# Reshaping a nanobody against HPr

Our target is the phosphocarrier protein HPr from Peptacetobacter hiranonis.

Here is its sequence: MITKDIVVNTIGGIHVGIAVRIKTIIQNREERVFIKYNSEVVNCKNVLKVVALNIMHGQMITLMVDGINEEEVLEKIEKIIT

And here is our starting nanobody, numbered sequentially along the chain: QVQLVESGGGLVQAGGSLRLSCAASGYTSSIYAMGWYRQAPGKERELVAGIEIRSGSTYYADSVKGRFTISRDNAKNTVYLQMNSLKPEDTAVYYCAAFLGRASVPDYWGQGTQVTVSS

Structure prediction before any mutation:
């Protein structure tokens, strides 16, 4: 498992459009991907749970990725949200 | 453009039930999910329930799990929120929302419907 603290820089934060882009990257992969925010940990395959975190522009999250290609997957998702 | 019209709000005694409806019209083919937010006076708006249109996957806030049920009518682009075992803390304006799932397109909101739960 690899983790990284990332400041969200997308306009509107991690809204449903961003959550869907993240799911699209991971939906057919074996890697497991989680966002930690305000003591909550959410699996990124669940779009509406990610949206419910209410993560705004400029807020910090912890991105957590576990799997064979975890570094590649983390980098792809970081590019979406920064 | 998507237009959302809520209905079904009102005054109810604690322990009672209400069913909210939200009818979507306009360019509805691009809707990824629909849901219900609520906002009590002086509080932030919170997502209480949601449903993904294609998959049928649902979300519920912990405060409403087991009491609220979201469902939809595929033929009419309408979602429902069945609210059972209502409590005074459920008192809020309830807003329907449509989520398009595109980064550059804003989500759509209804005008809101008041739900008041008396003790």
């Amino acid at each position: 498992m690899i983790t990284k603290d990332i400041v969200v820089n997308t306009i509107g934060g991690i809204h449903v459009g961003i959550a869907v882009r993240i799911k699209t990257i991971i939906q057919n992969r074996e890697e497991r991907v989680f966002i930690k925010y305000n003591s909550e940990v959410v699996n990124c395959k669940n779009v509406l749970k990610v949206v419910a975190l209410n993560i705004m522009h400029g807020q910090m999250i912890t991105l957590m990725v576990d799997g064979i290609n975890e570094e590649e997957v983390l980098e792809k998702i970081e590019k979406i949200i920064t | 453009q998507v237009q959302l019209v809520e209905s079904g709000g009102g005054l109810v005694q604690a322990g009672g039930s209400l069913r909210l409806s939200c009818a979507a019209s306009g360019y509805t083919s691009s809707i990824y999910a629909m849901g219900w937010y609520r906002q009590a006076p002086g509080k932030e708006r919170e997502l209480v329930a949601g449903i993904e249109i294609r998959s049928g996957s649902t979300y519920y806030a912990d405060s409403v799990k087991g009491r609220f049920t979201i469902s939809r009518d595929n033929a009419k682009n309408t979602v429902y929120l069945q609210m059972n075992s209502l409590k005074p803390e459920d008192t809020a304006v309830y807003y329907c929302a449509a989520f398009l799932g595109r980064a550059s397109v804003p989500d759509y909101w209804g005008q809101g419907t008041q739900v008041t739960v008396s003790s």

All the structures and binding effects we will discuss come from computation rather than measurement.

## 1. Y to W at position 32

We begin in CDR1, with Y to W at position 32. Set against the starting design, our first template, its predicted binding is far inferior. The tyrosine rests against target V20 and V47, whereas the tryptophan variant cannot be placed reliably on HPr. Both rings suit a greasy surface, so shape or the hydroxyl may matter. We keep tyrosine.

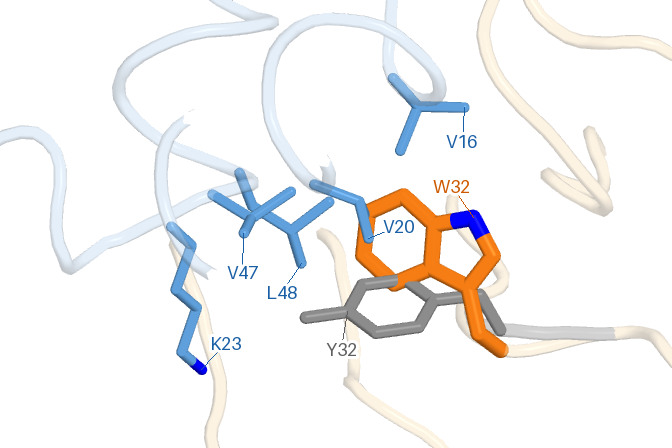
Y to W at position 32 is laid onto the template's pose, with the old side chain gray, the new one orange, and target residues including V20 and V47 blue. Each close-up shows one of several predicted models, with close polar atoms joined by dashes; the description keeps to bonds found in a majority of the models.

## 2. S to I at position 57, G to S at position 101

This pair of replacements behaves, in the model, as a severely compromised binder. In the template, S57 grazes target L48, and G101 grazes target V16, G17 and V20. Both replacements add bulk, and no convincing complex emerges. We cannot tell which is responsible, and neither goes forward.

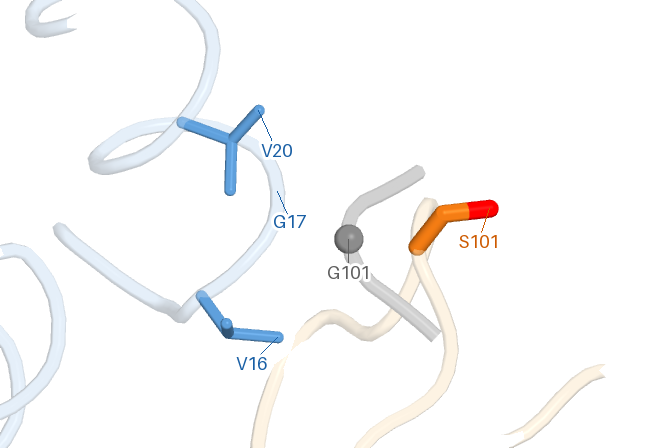
G to S at position 101 appears with target V16, G17 and V20.

## 3. L to P at position 100, R to H at position 102

With these two CDR3 replacements, the variant is expected to bind more avidly than the template. L100 brushes target V16, but proline makes no lasting contact. R102 brushes target H15 and G17, and histidine reaches only G17. So the contacts do not explain the gain; perhaps proline restrains the loop, though neither replacement is tested alone. Both enter our new template.

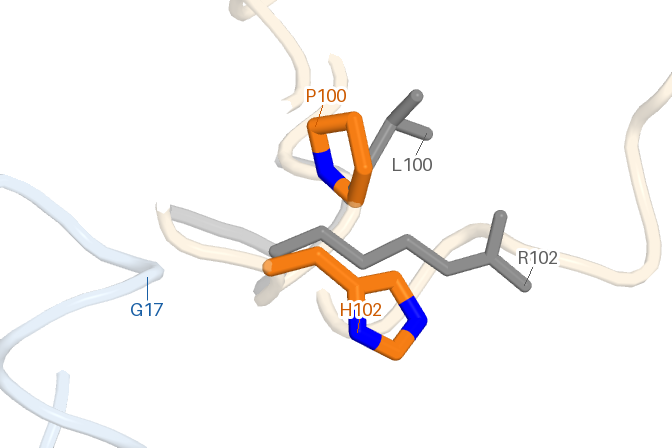
L to P at position 100 and R to H at position 102 appear with target G17.

## 4. I to Y at position 51, G to H at position 101

When we set this double replacement against the template, its computed binding is inferior. Tyrosine skims target L48 just as isoleucine does. Histidine stays lightly against target G17 and V20 but loses V16, while binder A103 settles onto G17. These small shifts offer no clear cause, and the template stands.

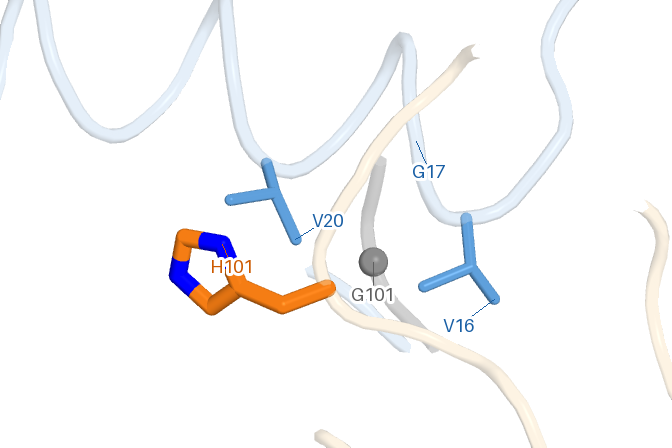
G to H at position 101 is shown beside target V16, G17 and V20.

## 5. Y to M at position 32

The variant with methionine at 32 is modelled as a compromised binder. The nanobody now sits differently: where tyrosine meets target V20 and V47, methionine lies against target A52 and N54. This suggests that being hydrophobic is not enough to hold the original arrangement. Tyrosine stays.

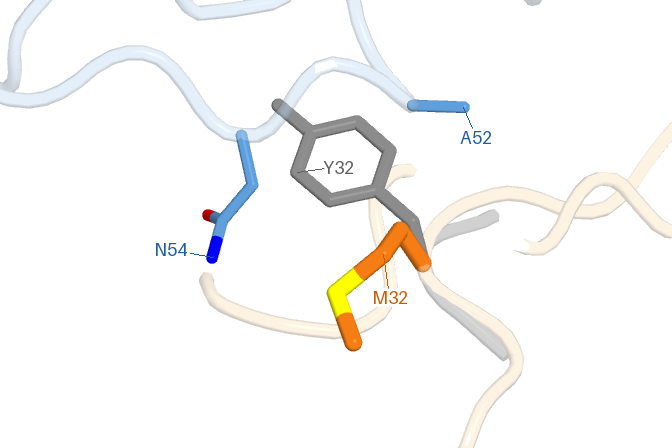
Y to M at position 32 appears with target A52 and N54, the old binder laid onto the new pose.

## 6. H to F at position 102

With phenylalanine at 102, the variant is predicted to bind about as well as the template. Either ring only grazes target G17, so this position seems peripheral. Framework residue E44 gains a hydrogen bond to target N54, but notice that an extra contact need not bring a net benefit. We retain histidine.

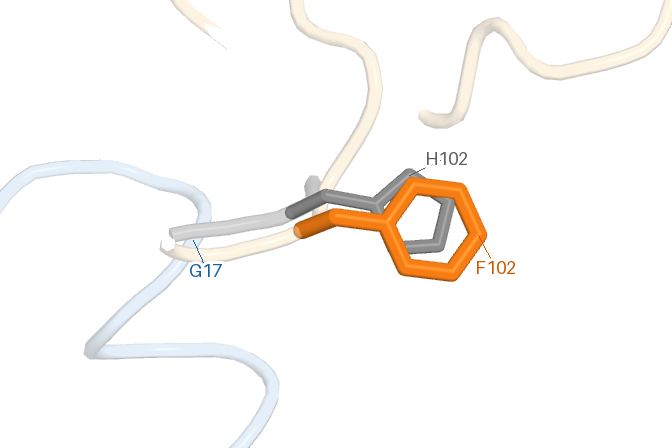
H to F at position 102 is drawn next to target G17.

## 7. Y to R at position 59

Now we put arginine at 59, in CDR2, and find its predicted binding far inferior to the template's. Y59 lies across target L48, K49 and A52; with arginine, the model finds no dependable placement. Plausibly we lose a flat packing surface while bringing positive charge close to the target's lysine. We keep Y59.

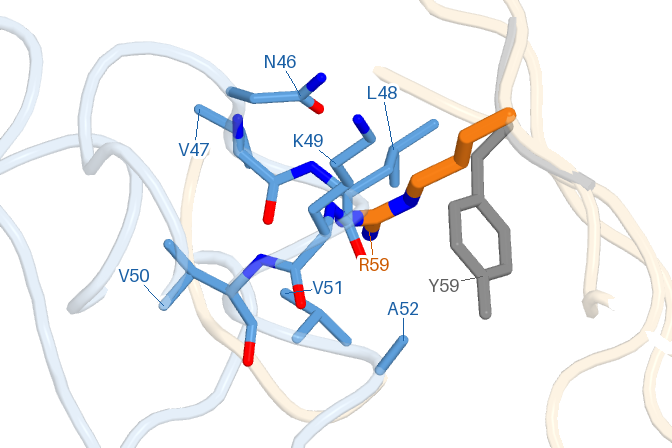
Y to R at position 59 is laid onto the template's pose, beside target residues N46 through A52.

## 8. Y to S at position 32

Serine at 32 gives what is computed to be a badly compromised binder, with no trustworthy arrangement on HPr. This short, polar side chain presumably cannot cover target V20 and V47 as the tyrosine ring does. Our template is unchanged.

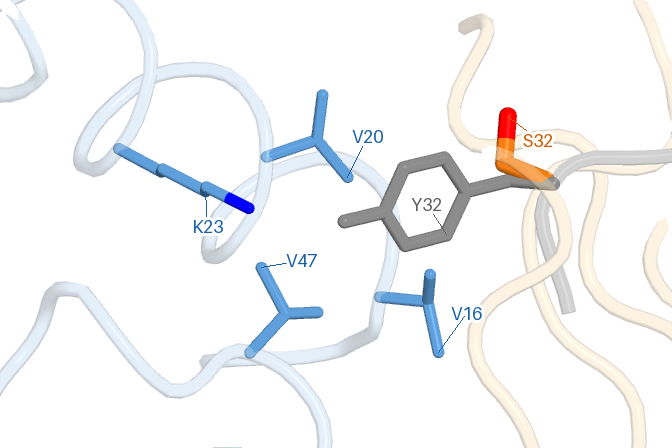
Y to S at position 32 is laid onto the template's pose, near target V16, V20, K23 and V47.

## 9. F to M at position 99, A to P at position 103

This CDR3 variant is predicted to bind more avidly than the template. Methionine preserves phenylalanine's packing against target V16. A103 only skims target H15, G17, I18 and R21, whereas proline sits snugly against G17 and R21. Elsewhere, binder Y32 extends its packing to target V16, and binder E44 hydrogen-bonds to target N54.

Why might proline suit this spot? Target G17 has no side chain, leaving room for a compact ring to approach the helix. Still, we cannot divide the credit, and both replacements join the template.

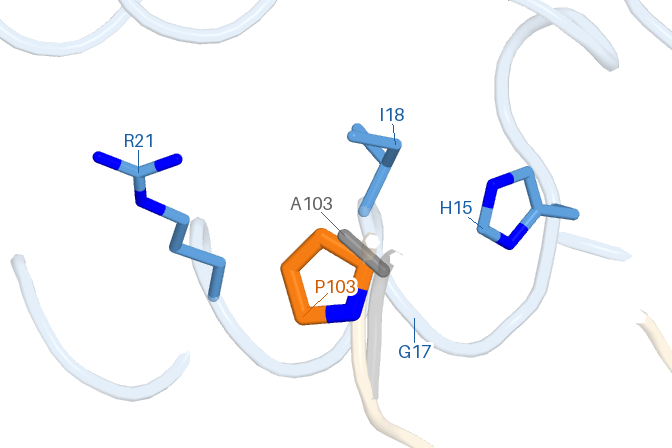
A to P at position 103 is shown with target H15, G17, I18 and R21.

## 10. I to L at position 51

We compare leucine at 51 with the template, and the modelled binding is indistinguishable. These side chains are alike in size and greasiness, and each makes only glancing contact with target L48. We stay with isoleucine.

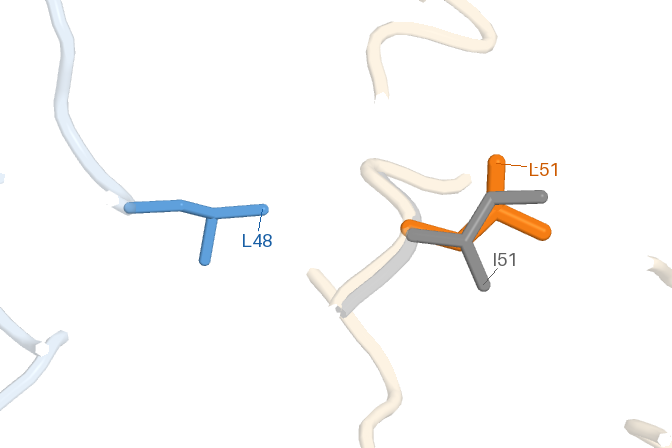
I to L at position 51 appears beside target L48.

## 11. Y to K at position 32, D to W at position 107

Together, these replacements yield a greatly compromised binder in the prediction. Y32 covers target V16, V20 and V47, while D107 brushes target H15 and V16; the variant has no credible docking. A charge among three valines is probably costly, although the bulky tryptophan could contribute too. We take neither.

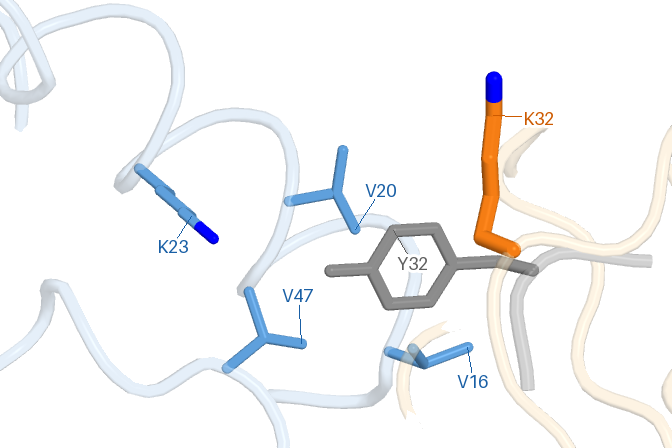
Y to K at position 32 is drawn with target V16, V20, K23 and V47.

## 12. Y to W at position 32, Y to E at position 59

With both tyrosines replaced, the variant is expected to bind far less avidly than the template. Tryptophan still meets target V16, V20 and V47. Glutamate gives up tyrosine's packing against target L48, K49 and A52 for a hydrogen bond to N46.

The effects spread. Binder Y37 gains packing against target V51 and A52, plus a hydrogen bond to the backbone of L48. But the binder's E44 loses target N54, its L47 loses target A52, and its E52 loses target L48. Lost packing may explain the result, yet tryptophan alone also fares badly in variant 1, so we cannot simply blame glutamate. Both tyrosines stay.

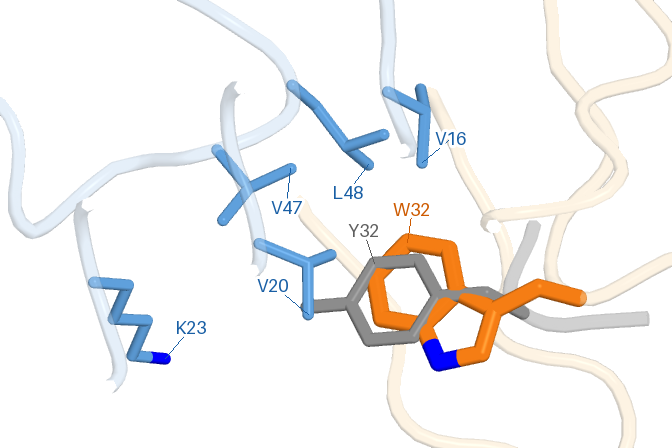
Y to W at position 32 appears among target V16, V20, K23, V47 and L48.

## 13. G to Y at position 50

Set against the template, the variant with tyrosine at 50 shows far inferior computed binding. G50 just reaches target L48, and with a ring there we get no reliable complex. My inference is that glycine leaves space the target's leucine needs. We keep it.

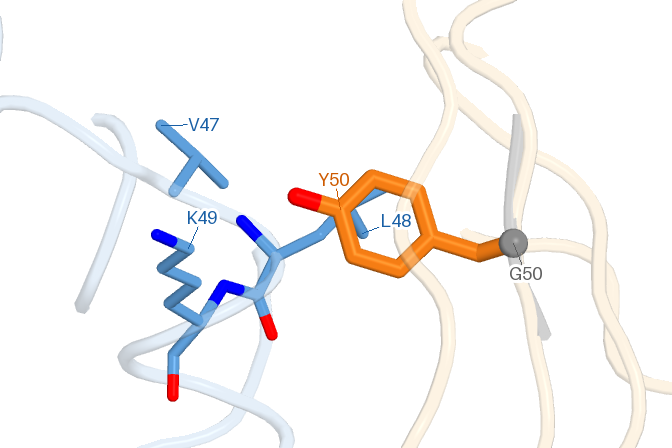
G to Y at position 50 is laid onto the template's pose, by target V47, L48 and K49.

## 14. E to F at position 52, M to S at position 99

This variant is modelled as a severely compromised binder, with no well-defined position on HPr. Binder E52, which forms a salt bridge with target K23 in the starting design, rests against target L48 in the template, and M99 rests against target V16. Phenylalanine may crowd the first site, or serine may uncover the second. Neither is kept.

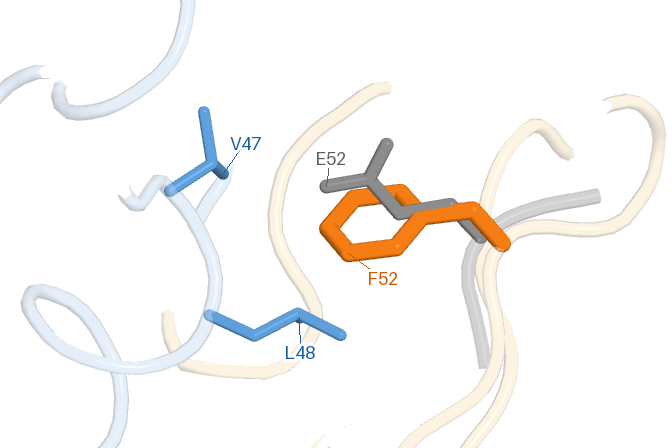
E to F at position 52 is laid onto the template's pose, near target V47 and L48.

## 15. A to P at position 33

Proline at 33 is predicted to make the nanobody bind much less avidly than the template. Alanine lightly touches target L48, while the variant cannot be docked with any certainty. Proline removes a backbone hydrogen-bond donor and might displace the binder's neighbouring Y32. Alanine remains.

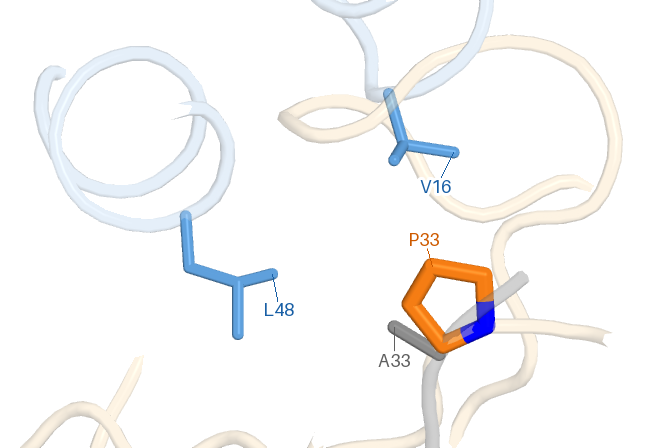
A to P at position 33 is laid onto the template's pose, with target V16 and L48.

## 16. G to E at position 101

We set glutamate at 101 against the template, and its predicted binding is superior. Glycine grazes target V16, G17 and V20, and glutamate only G17, so the contacts leave the gain unexplained. Negative charge might complement target R21, but we see no salt bridge. Evidently this position does not require glycine, and the replacement enters the template.

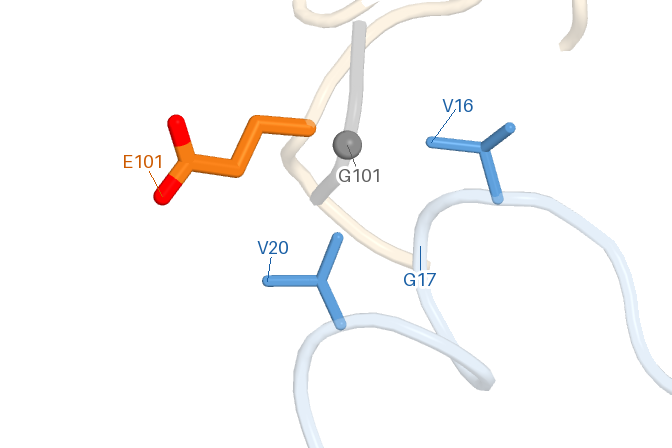
G to E at position 101 is shown with target V16, G17 and V20.

## 17. S to D at position 57

With aspartate at 57, the variant behaves in the model as a binder equivalent to the template. Both small, polar side chains merely brush target L48, which suggests little is at stake in this exchange. We retain serine.

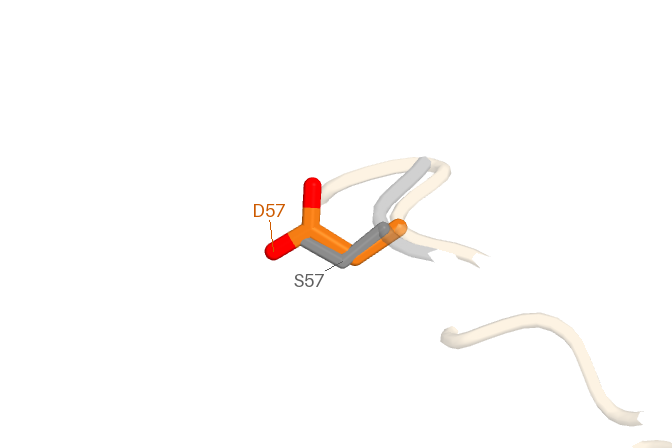
S to D at position 57 is shown, with no target residue close enough to draw.

## What this target asks of a binder

Our best design is variant 16, carrying M99, P100, E101, H102 and P103, all in CDR3. It is predicted to bind far better than the start, with moderate confidence in the modelled interface.

Here is its sequence: QVQLVESGGGLVQAGGSLRLSCAASGYTSSIYAMGWYRQAPGKERELVAGIEIRSGSTYYADSVKGRFTISRDNAKNTVYLQMNSLKPEDTAVYYCAAMPEHPSVPDYWGQGTQVTVSS

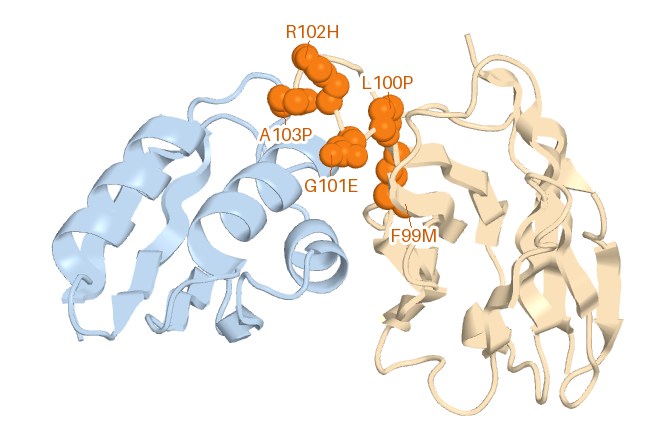
The whole final complex shows the target in pale blue and the binder in pale orange, with side chains that differ from the start as orange spheres.

So what do the predictions favor? First, cover two hydrophobic patches. Target V16, V20 and V47 take the binder's Y32, with hydrophobic M99 also against V16. Around target L48 and A52, the binder's Y59 spans both, its A33 and E52 meet the leucine, and its framework L47 meets the alanine. Binder E44 adds a hydrogen bond to target N54.

Second, tune CDR3, where every gain arises. Binder P103 lies against target G17 and R21 and makes a backbone hydrogen bond to H15. Both prolines arrive with partner replacements, so only glutamate at 101 is shown to help by itself.

Finally, the predictions tolerate leucine at 51, aspartate at 57 and phenylalanine at 102, without reward. They favor keeping tyrosine at 32 and 59, and avoiding charge at those positions, even a larger ring at 32, a bulky side chain at 50 and proline at 33.